The surface that this antibody Fv covered on the PhiH1 repressor-like protein of Halobacteria had two parts: a helical face bearing aromatic and charged side chains, and neighboring loops that presented a methionine, a threonine and the acidic end of the chain.

The target sequence was: MDESTTDASDEPAAETESENEAEQETDAEWMDPADKPILEFLQSEDAFEPSQLDEAGLCPGNFGAYRCRELTKYGLLNNPMTGVYEVSERGEQYLDGELDPSELEPDE

The starting binder was: VH: QITLKESGPTLVKPTQTLTLTCTVSGFSLTSHNVNWIRQPPGKALEWLGVISSSGRTIYNAAFMSRLTITKDNSKNQVVLTMNNMDPVDTATYYCARAIRRPGVQAFAYWGQGTLVTVSS VL: DIQMTQSPSSLSASVGDRVTITCKASQDIIKALAWYQQKPGKAPKLLIYDATTRHTGVPDRFSGSGYGTDFTFTISSLQPEDIATYFCQQDLVSPLTFGQGTKLEIK

Folding the sequences together gives this model.
Amino acid sequence: MDESTTDASDEPAAETESENEAEQETDAEWMDPADKPILEFLQSEDAFEPSQLDEAGLCPGNFGAYRCRELTKYGLLNNPMTGVYEVSERGEQYLDGELDPSELEPDE
Amino acid sequence: QITLKESGPTLVKPTQTLTLTCTVSGFSLTSHNVNWIRQPPGKALEWLGVISSSGRTIYNAAFMSRLTITKDNSKNQVVLTMNNMDPVDTATYYCARAIRRPGVQAFAYWGQGTLVTVSS
Amino acid sequence: DIQMTQSPSSLSASVGDRVTITCKASQDIIKALAWYQQKPGKAPKLLIYDATTRHTGVPDRFSGSGYGTDFTFTISSLQPEDIATYFCQQDLVSPLTFGQGTKLEIK
């Protein structure tokens, strides 16, 4: 993404080009900068609907729902039912620094 | 072999309550969600709702005031109850299970469907 | 609710033709899209999920593409057994919603 060190705002991540943290912006190439904040937000909840991510200012529109789906595919979230997510055991290990997300593969 | 099969009445009068049973085989209701989906003749499929492996439910808001989904894990049965039926509710009713991919709600397993006609 | 709009509503093609059907979502669904085949009197059959991934056992002539709101389903070389209605479904948000279908006939 962008070019300058002044980028501190919440941005729609789907357009995806960013600047002064660019080379270490995420802990894995498949991840988005929003992913860790999403996991941290959900860690305090037993179950959560992605619309609450937009209301909390973490992700605009449907982008949060898409990231939750991707995090589920890589095993960092559980999706116990349509539109409901919770942090998985692996997700907690990642947040604790005990798991390298670059080694994860998506369940296809 | 994964199967789902809908059973129940095929003719219902307006204002009556519809009760359909989905009997599943080849997977456990404690491990997978079951969805109810209907198709009015010649029209698009409509998702009605889902019951999760833990027994939680989510309903399509368009139907939630008159829709209940329950299950009995030991009998491998999921039950749809829809109150106050109207002729516009005439449709083929399906139960379905999603593909085994985390985070994906694409339905690889369907019952054969049962046509429910609502008329006087 | 996210509305799914397909075009065309029907089409006729010859065996061996390339067939293309489109699906437009009323909101960004990124890649959360499935394609189904349904023959008269039968339950739908899943062909494609995540916009591009073929379900197990689905022939290579069936493919999907697209991102965001505009999606395309293609049959590369139409076969006689492909007579059916085809429809899309989004699975990003509740309620899950389906396109109204494209009826495919063979000349």

Every structure here was predicted and every binding outcome inferred from those predictions, with nothing measured. Binder residues are marked HC for the heavy chain or LC for the light chain and numbered sequentially along each, while unmarked residues belong to the target. In each round a script edited the template, meaning the best design so far.

Round 1 combined HC I58Y, LC D28P and LC D50E. The isoleucine had rested on M81, the backbone of LC D28 had hydrogen-bonded to N62, and LC D50 had formed salt bridges with R69 and K73. When these edits were modeled, the complex was greatly destabilized. No reliable pose emerged, so the loss could not be traced to any one edit.

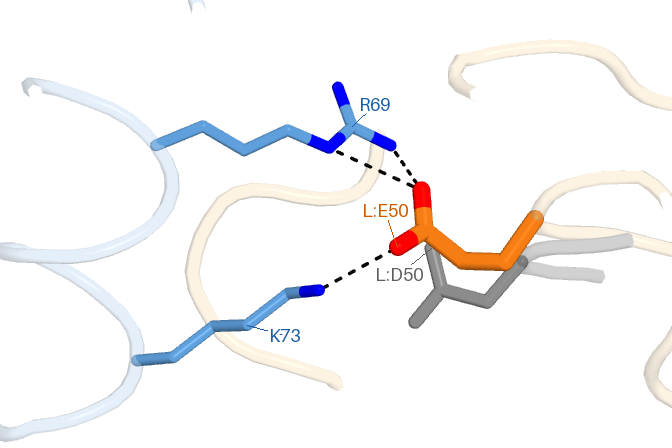
LC D50E is shown beside R69 and K73, with the old side chain gray, the new one orange and target residues blue. In every panel, a dashed line is a polar contact in that particular model; the description keeps to bonds found in a majority of the models.

Round 2 made HC P102D, LC I30F and LC D91W. The proline had lain against T72 and D107, the isoleucine against Y66, and the aspartate had paired with R69. Afterward the predicted affinity was far lower, and the binder could not be placed with confidence. Putting an acid near D107 and taking one from R69 were both plausible causes.

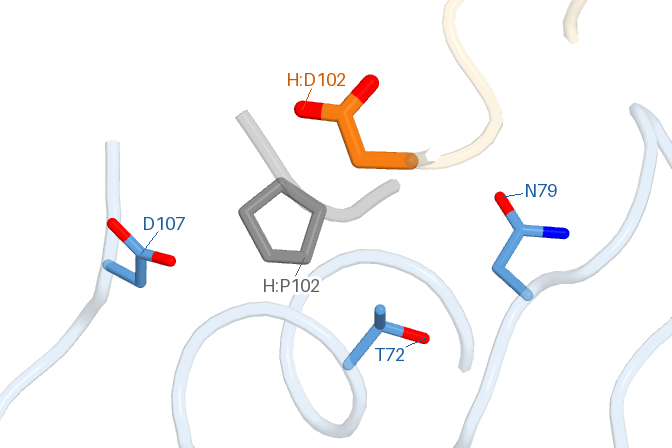
HC P102D is shown with T72, N79 and D107.

Round 3 made HC G103Q, where the glycine backbone had hydrogen-bonded to R69. The computed effect on binding was about neutral, and the template stayed. Glutamine kept that bond and leaned on R69, T72 and K73, but HC P102 lost its contacts and LC D50 its bridge to K73. Gains and losses may have canceled.

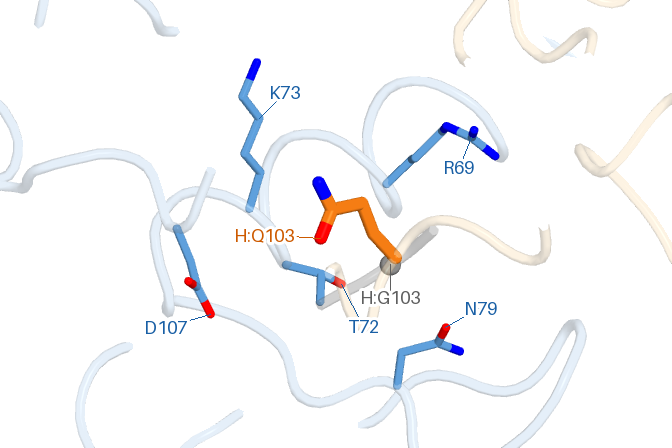
HC G103Q is shown with R69, T72 and K73.

Round 4 joined HC R56Y, at a contact with M81, to LC D50A and LC D91Y, where both aspartates had paired with R69 and the first also with K73. Carrying these edits, the binder was expected to attach far less firmly. There was no dependable pose to inspect, though depriving R69 of both acidic partners was a likely cause.

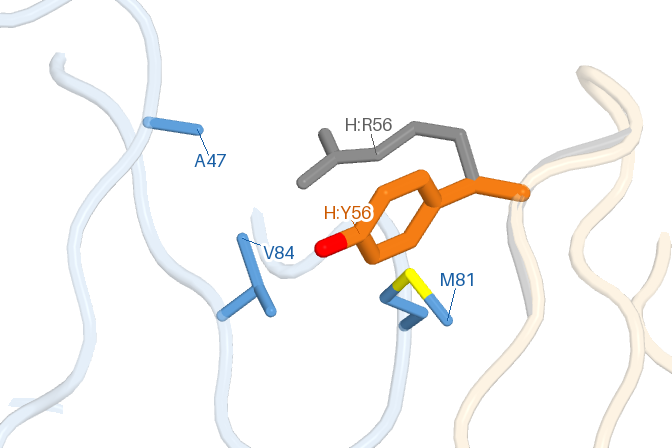
HC R56Y is shown near M81 and V84, with the variant laid onto the template's pose.

Round 5 made HC G103Y, HC Q105H and LC K31D. The glycine backbone had bonded to R69 and the glutamine to N79, while the lysine had only grazed Y66. Relative to the template, the variant was improved in predicted binding, and it became the new template. In a shifted pose, tyrosine kept the R69 bond, covered R69, T72 and K73, and hydrogen-bonded to the D107 backbone. Histidine held N79 while also touching M81 and T82, and LC D31 formed salt bridges with R69 and K73. Broader packing and better charge matching probably outweighed the contacts lost, among them the bridge from LC D50 to K73.

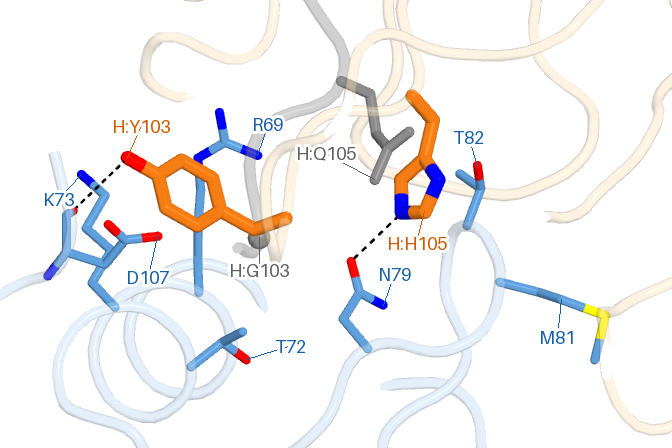
HC G103Y and HC Q105H are shown with R69, T72, K73, N79, M81, T82 and D107.

Round 6 made HC H105N, replacing the ring that had engaged N79, M81 and T82. By prediction this was a setback. Asparagine hydrogen-bonded to T82 and lay against it but no longer met the other two, suggesting that it was too small to span this loop.

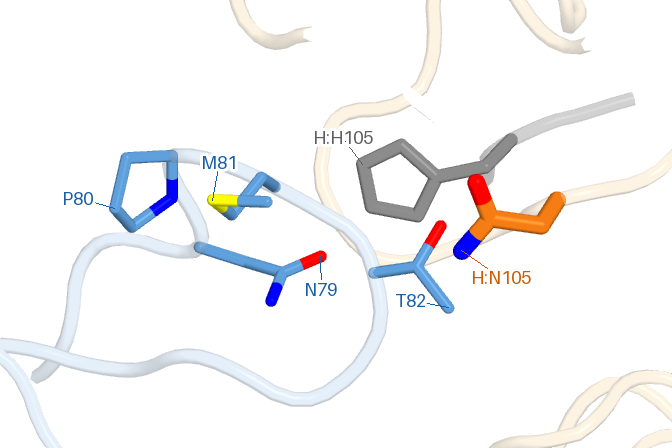
HC H105N is shown with N79, P80, M81 and T82.

Round 7 made HC R56I, LC D28T and LC L92T. The arginine had rested on M81, the aspartate had brushed N62, and the leucine had sat against A65. When the three were modeled, the complex was destabilized. Isoleucine still met M81 and LC T28 settled on N62, but LC T92 left A65 and only skimmed T82 and G83. Losing the leucine's nonpolar contact with the helix may have contributed.

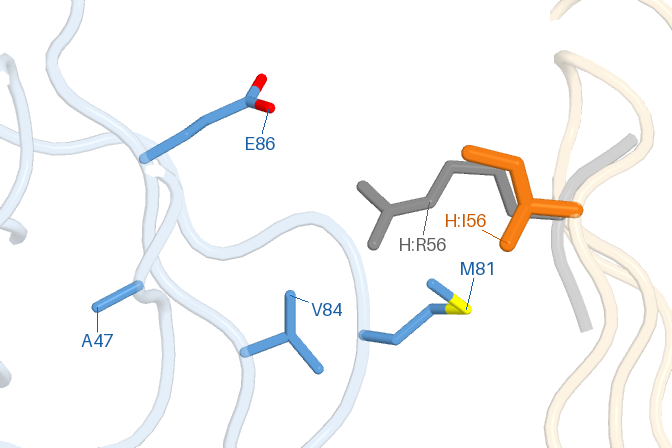
HC R56I is shown with A47, M81, V84 and E86.

Round 8 made HC H105Q, restoring the starting residue where histidine had touched N79, M81 and T82. After this edit the computed affinity was lower. Glutamine retained only the contact with T82. Since both amides fell short, the flat imidazole ring seemed better able to hydrogen-bond and pack at once.

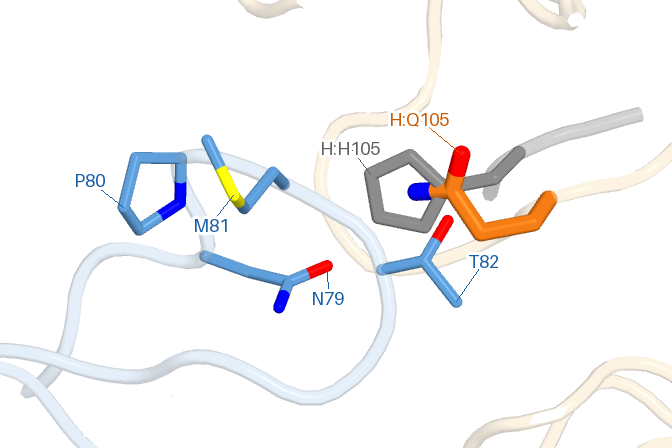
HC H105Q is shown beside the loop from N79 to T82.

Round 9 made HC Y103L. The tyrosine had covered R69, T72 and K73, with hydrogen bonds to R69 and the D107 backbone. The predicted effect on binding was positive, and the edit entered the template. Leucine made neither bond but kept the packing and extended it to N79, while LC L92 gained a contact with R69 and LC D50 lost its bridge there. The compact nonpolar side chain may have fitted more easily, though the contacts did not clearly explain the gain.

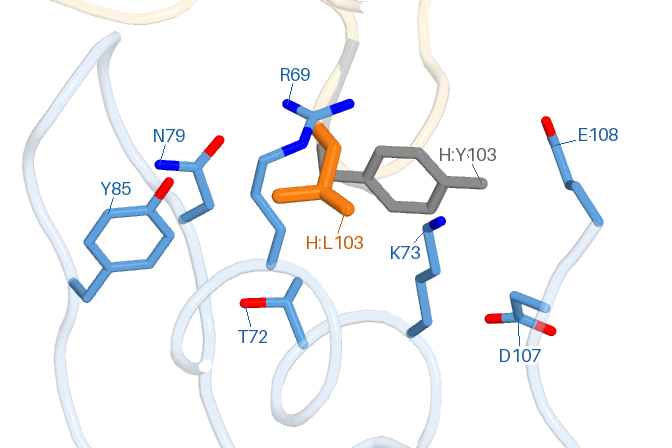
HC Y103L is shown with R69, T72, K73, N79 and D107.

Round 10 made HC L103G, LC I30F and LC V93L. The leucine had touched R69, T72, K73 and N79, the isoleucine had met Y66, and the valine had scarcely reached T82 and G83. Carrying these edits, the binder was expected to attach more firmly, and all three were kept. LC F30 spread over N62, F63 and Y66, LC L93 reached N62 and A65, and glycine restored the backbone bond to R69. LC D31, however, lost its bridge to R69 and lay near the like charge of E70. Fuller coverage of the helix probably helped, although no edit was tested alone. Evidently LC I30F, also present in round 2, could be accommodated in different company.

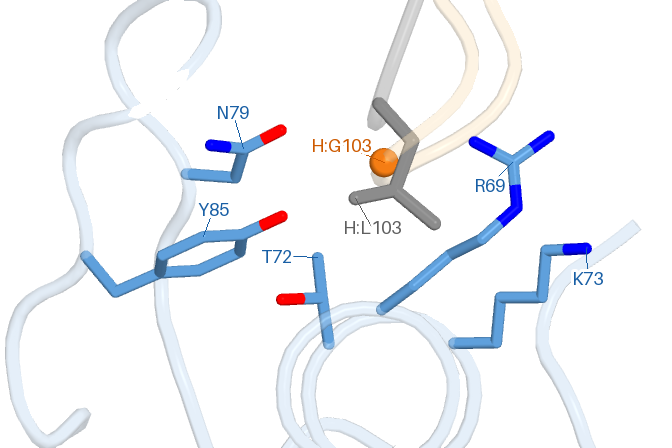
HC L103G is shown with R69, T72, K73 and N79.

Round 11 made LC L93Y, where leucine had lain on N62 and A65. Compared with the template, the variant was impaired in modeled binding. Tyrosine kept both contacts, added G61 and hydrogen-bonded to the backbones of G61 and N62, while LC L92 lost touch with N62. The larger ring may have crowded its neighbor, but the contacts alone did not account for the result.

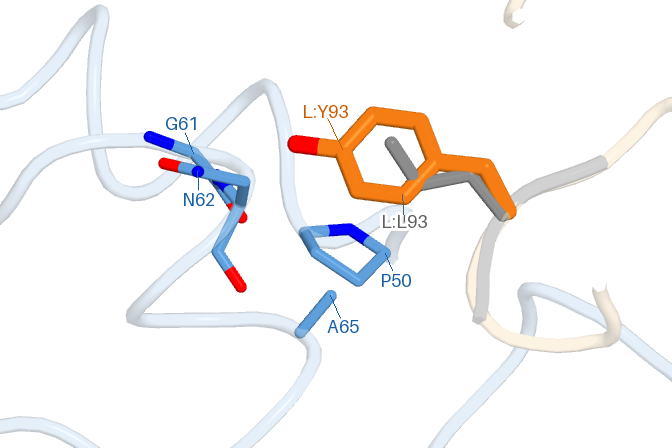
LC L93Y is shown with G61, N62 and A65.

Round 12 made LC D91E. The aspartate had held R69 through both a salt bridge and a backbone hydrogen bond. The prediction was a large setback. Glutamate kept the bridge without the backbone bond, and LC D31 regained its own bridge to R69. With charge unchanged, the extra methylene probably disturbed a precise geometry around the arginine.

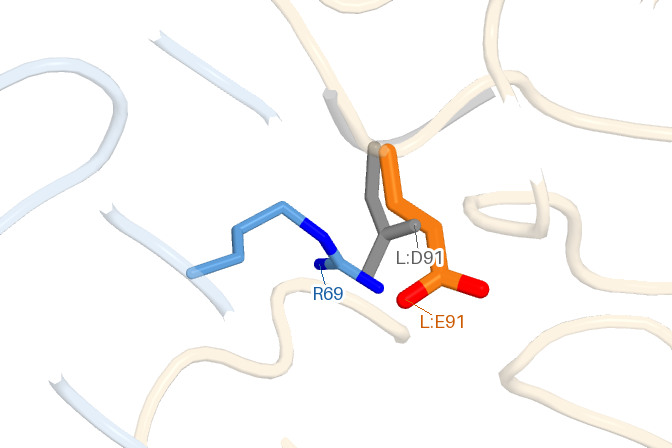
LC D91E is shown with R69.

Round 13 made HC P102S, where proline had rested against T72 and D107. When this was modeled, the complex was essentially unaffected, and proline was retained. Serine still touched T72 and formed a hydrogen bond to D107, apparently an even trade for the packing there.

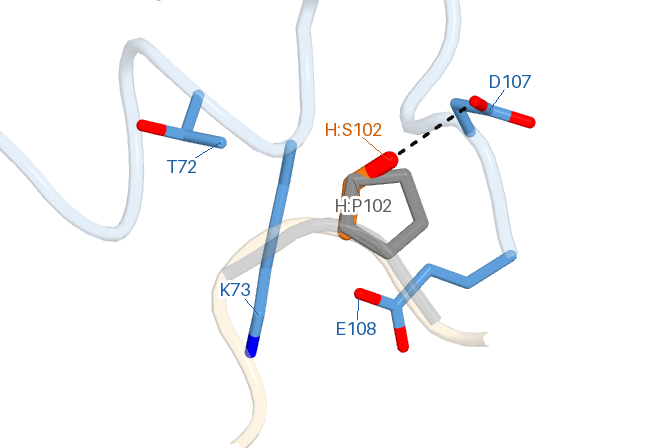
HC P102S is shown with T72, K73, D107 and E108.

Round 14 made HC S52G, LC F30L and LC L96Y. The serine had touched M81, the phenylalanine had covered N62, F63 and Y66, and the leucine had just reached T82. After these edits the predicted affinity was far lower. The pose was too uncertain to show whether thinner packing or added bulk near T82 was responsible.

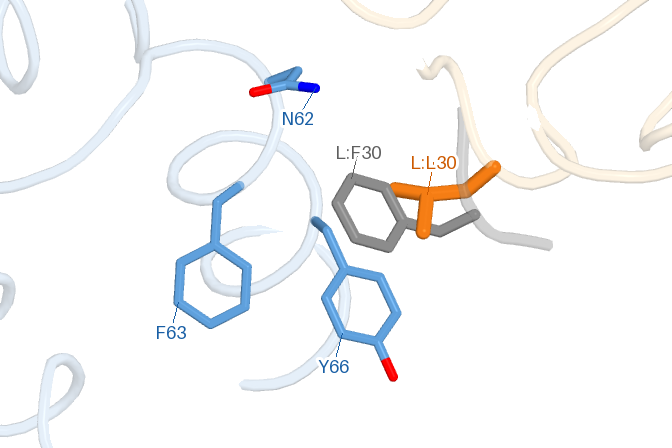
LC F30L is shown with N62, F63 and Y66.

Round 15 made LC D50G, at an aspartate that in the current template again bridged R69 and K73. The computed effect on binding was negative. Glycine made no lasting contact, and LC A32 also parted from R69. The basic patch had presumably lost a useful countercharge.

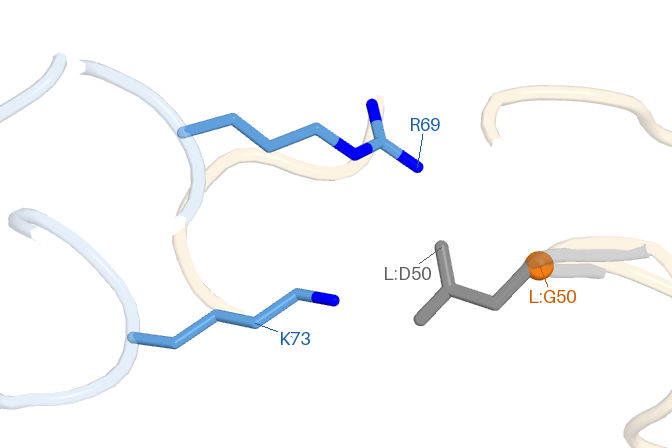
LC D50G is shown with R69 and K73.

Round 16 made LC F30R, LC L92Y and LC L93P, replacing residues that together had covered N62, F63, A65 and Y66. Carrying them, the binder was expected to attach far less firmly. None of the new residues stayed in contact with the target, and even HC R101 and HC P102 let go of E108 and D107, respectively. Disrupting the nonpolar cluster seemed to unsettle the wider interface.

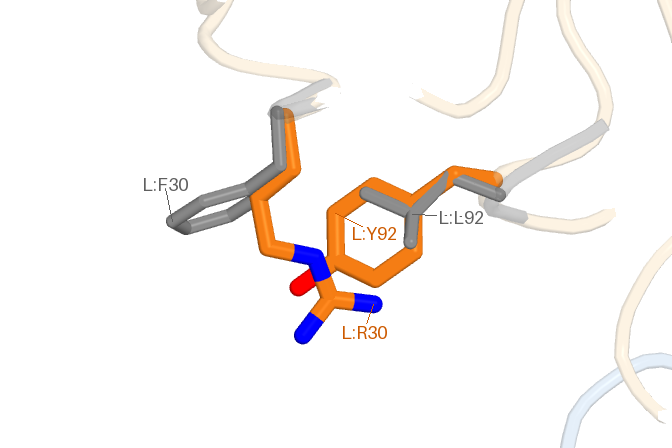
LC L92Y and LC F30R are shown with the template laid onto the variant's pose.

Round 17 made HC T57N, where threonine had only brushed M81. By prediction it was a wash, and the template stayed. Asparagine touched M81 just as lightly, as might be expected at the rim of a site.

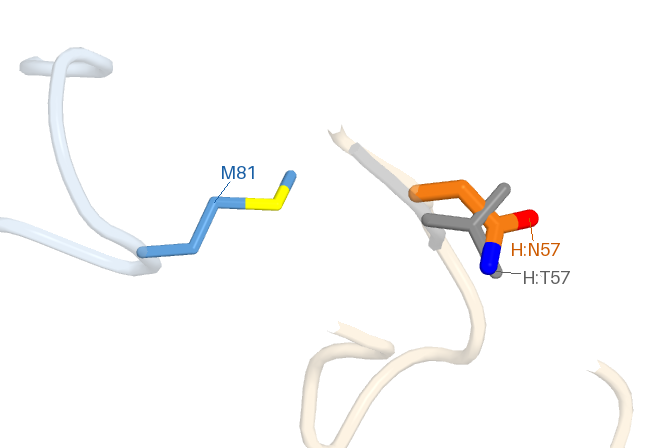
HC T57N is shown with M81.

The best design overall was the template from round 10, which differed from the start by HC Q105H, LC I30F, LC K31D and LC V93L. It ranked far above the start in predicted binding, and its interface was modeled with confidence.

Its sequence was: VH: QITLKESGPTLVKPTQTLTLTCTVSGFSLTSHNVNWIRQPPGKALEWLGVISSSGRTIYNAAFMSRLTITKDNSKNQVVLTMNNMDPVDTATYYCARAIRRPGVHAFAYWGQGTLVTVSS VL: DIQMTQSPSSLSASVGDRVTITCKASQDIFDALAWYQQKPGKAPKLLIYDATTRHTGVPDRFSGSGYGTDFTFTISSLQPEDIATYFCQQDLLSPLTFGQGTKLEIK

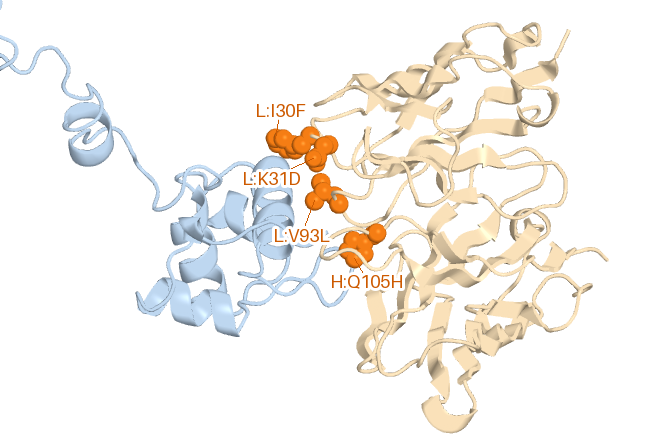
The whole final complex is shown with the target pale blue, the binder pale orange and the side chains that differ from the start as orange spheres.

Taken together, the predictions favored a binder that met three patches in different ways. The basic pair R69 and K73 called for aspartates at LC 50 and LC 91, and at the latter even glutamate was a poor substitute. The helix from N62 to Y66 suited nonpolar cover, supplied by phenylalanine at LC 30 and leucines at LC 92 and LC 93. The loop from N79 to T82 favored histidine at HC 105, with HC N33 bonded to the P80 backbone and HC V50, HC S52, HC R56 and HC I58 gathered around M81.

There was more latitude at HC 57, HC 102 and HC 103, where glycine sufficed and leucine ranked above tyrosine. The predictions disfavored removing the acid at LC 50, lengthening it at LC 91, placing an amide at HC 105 or tyrosine at LC 93, and dismantling the light chain's nonpolar cluster. Added contacts alone were no assurance of better predicted binding.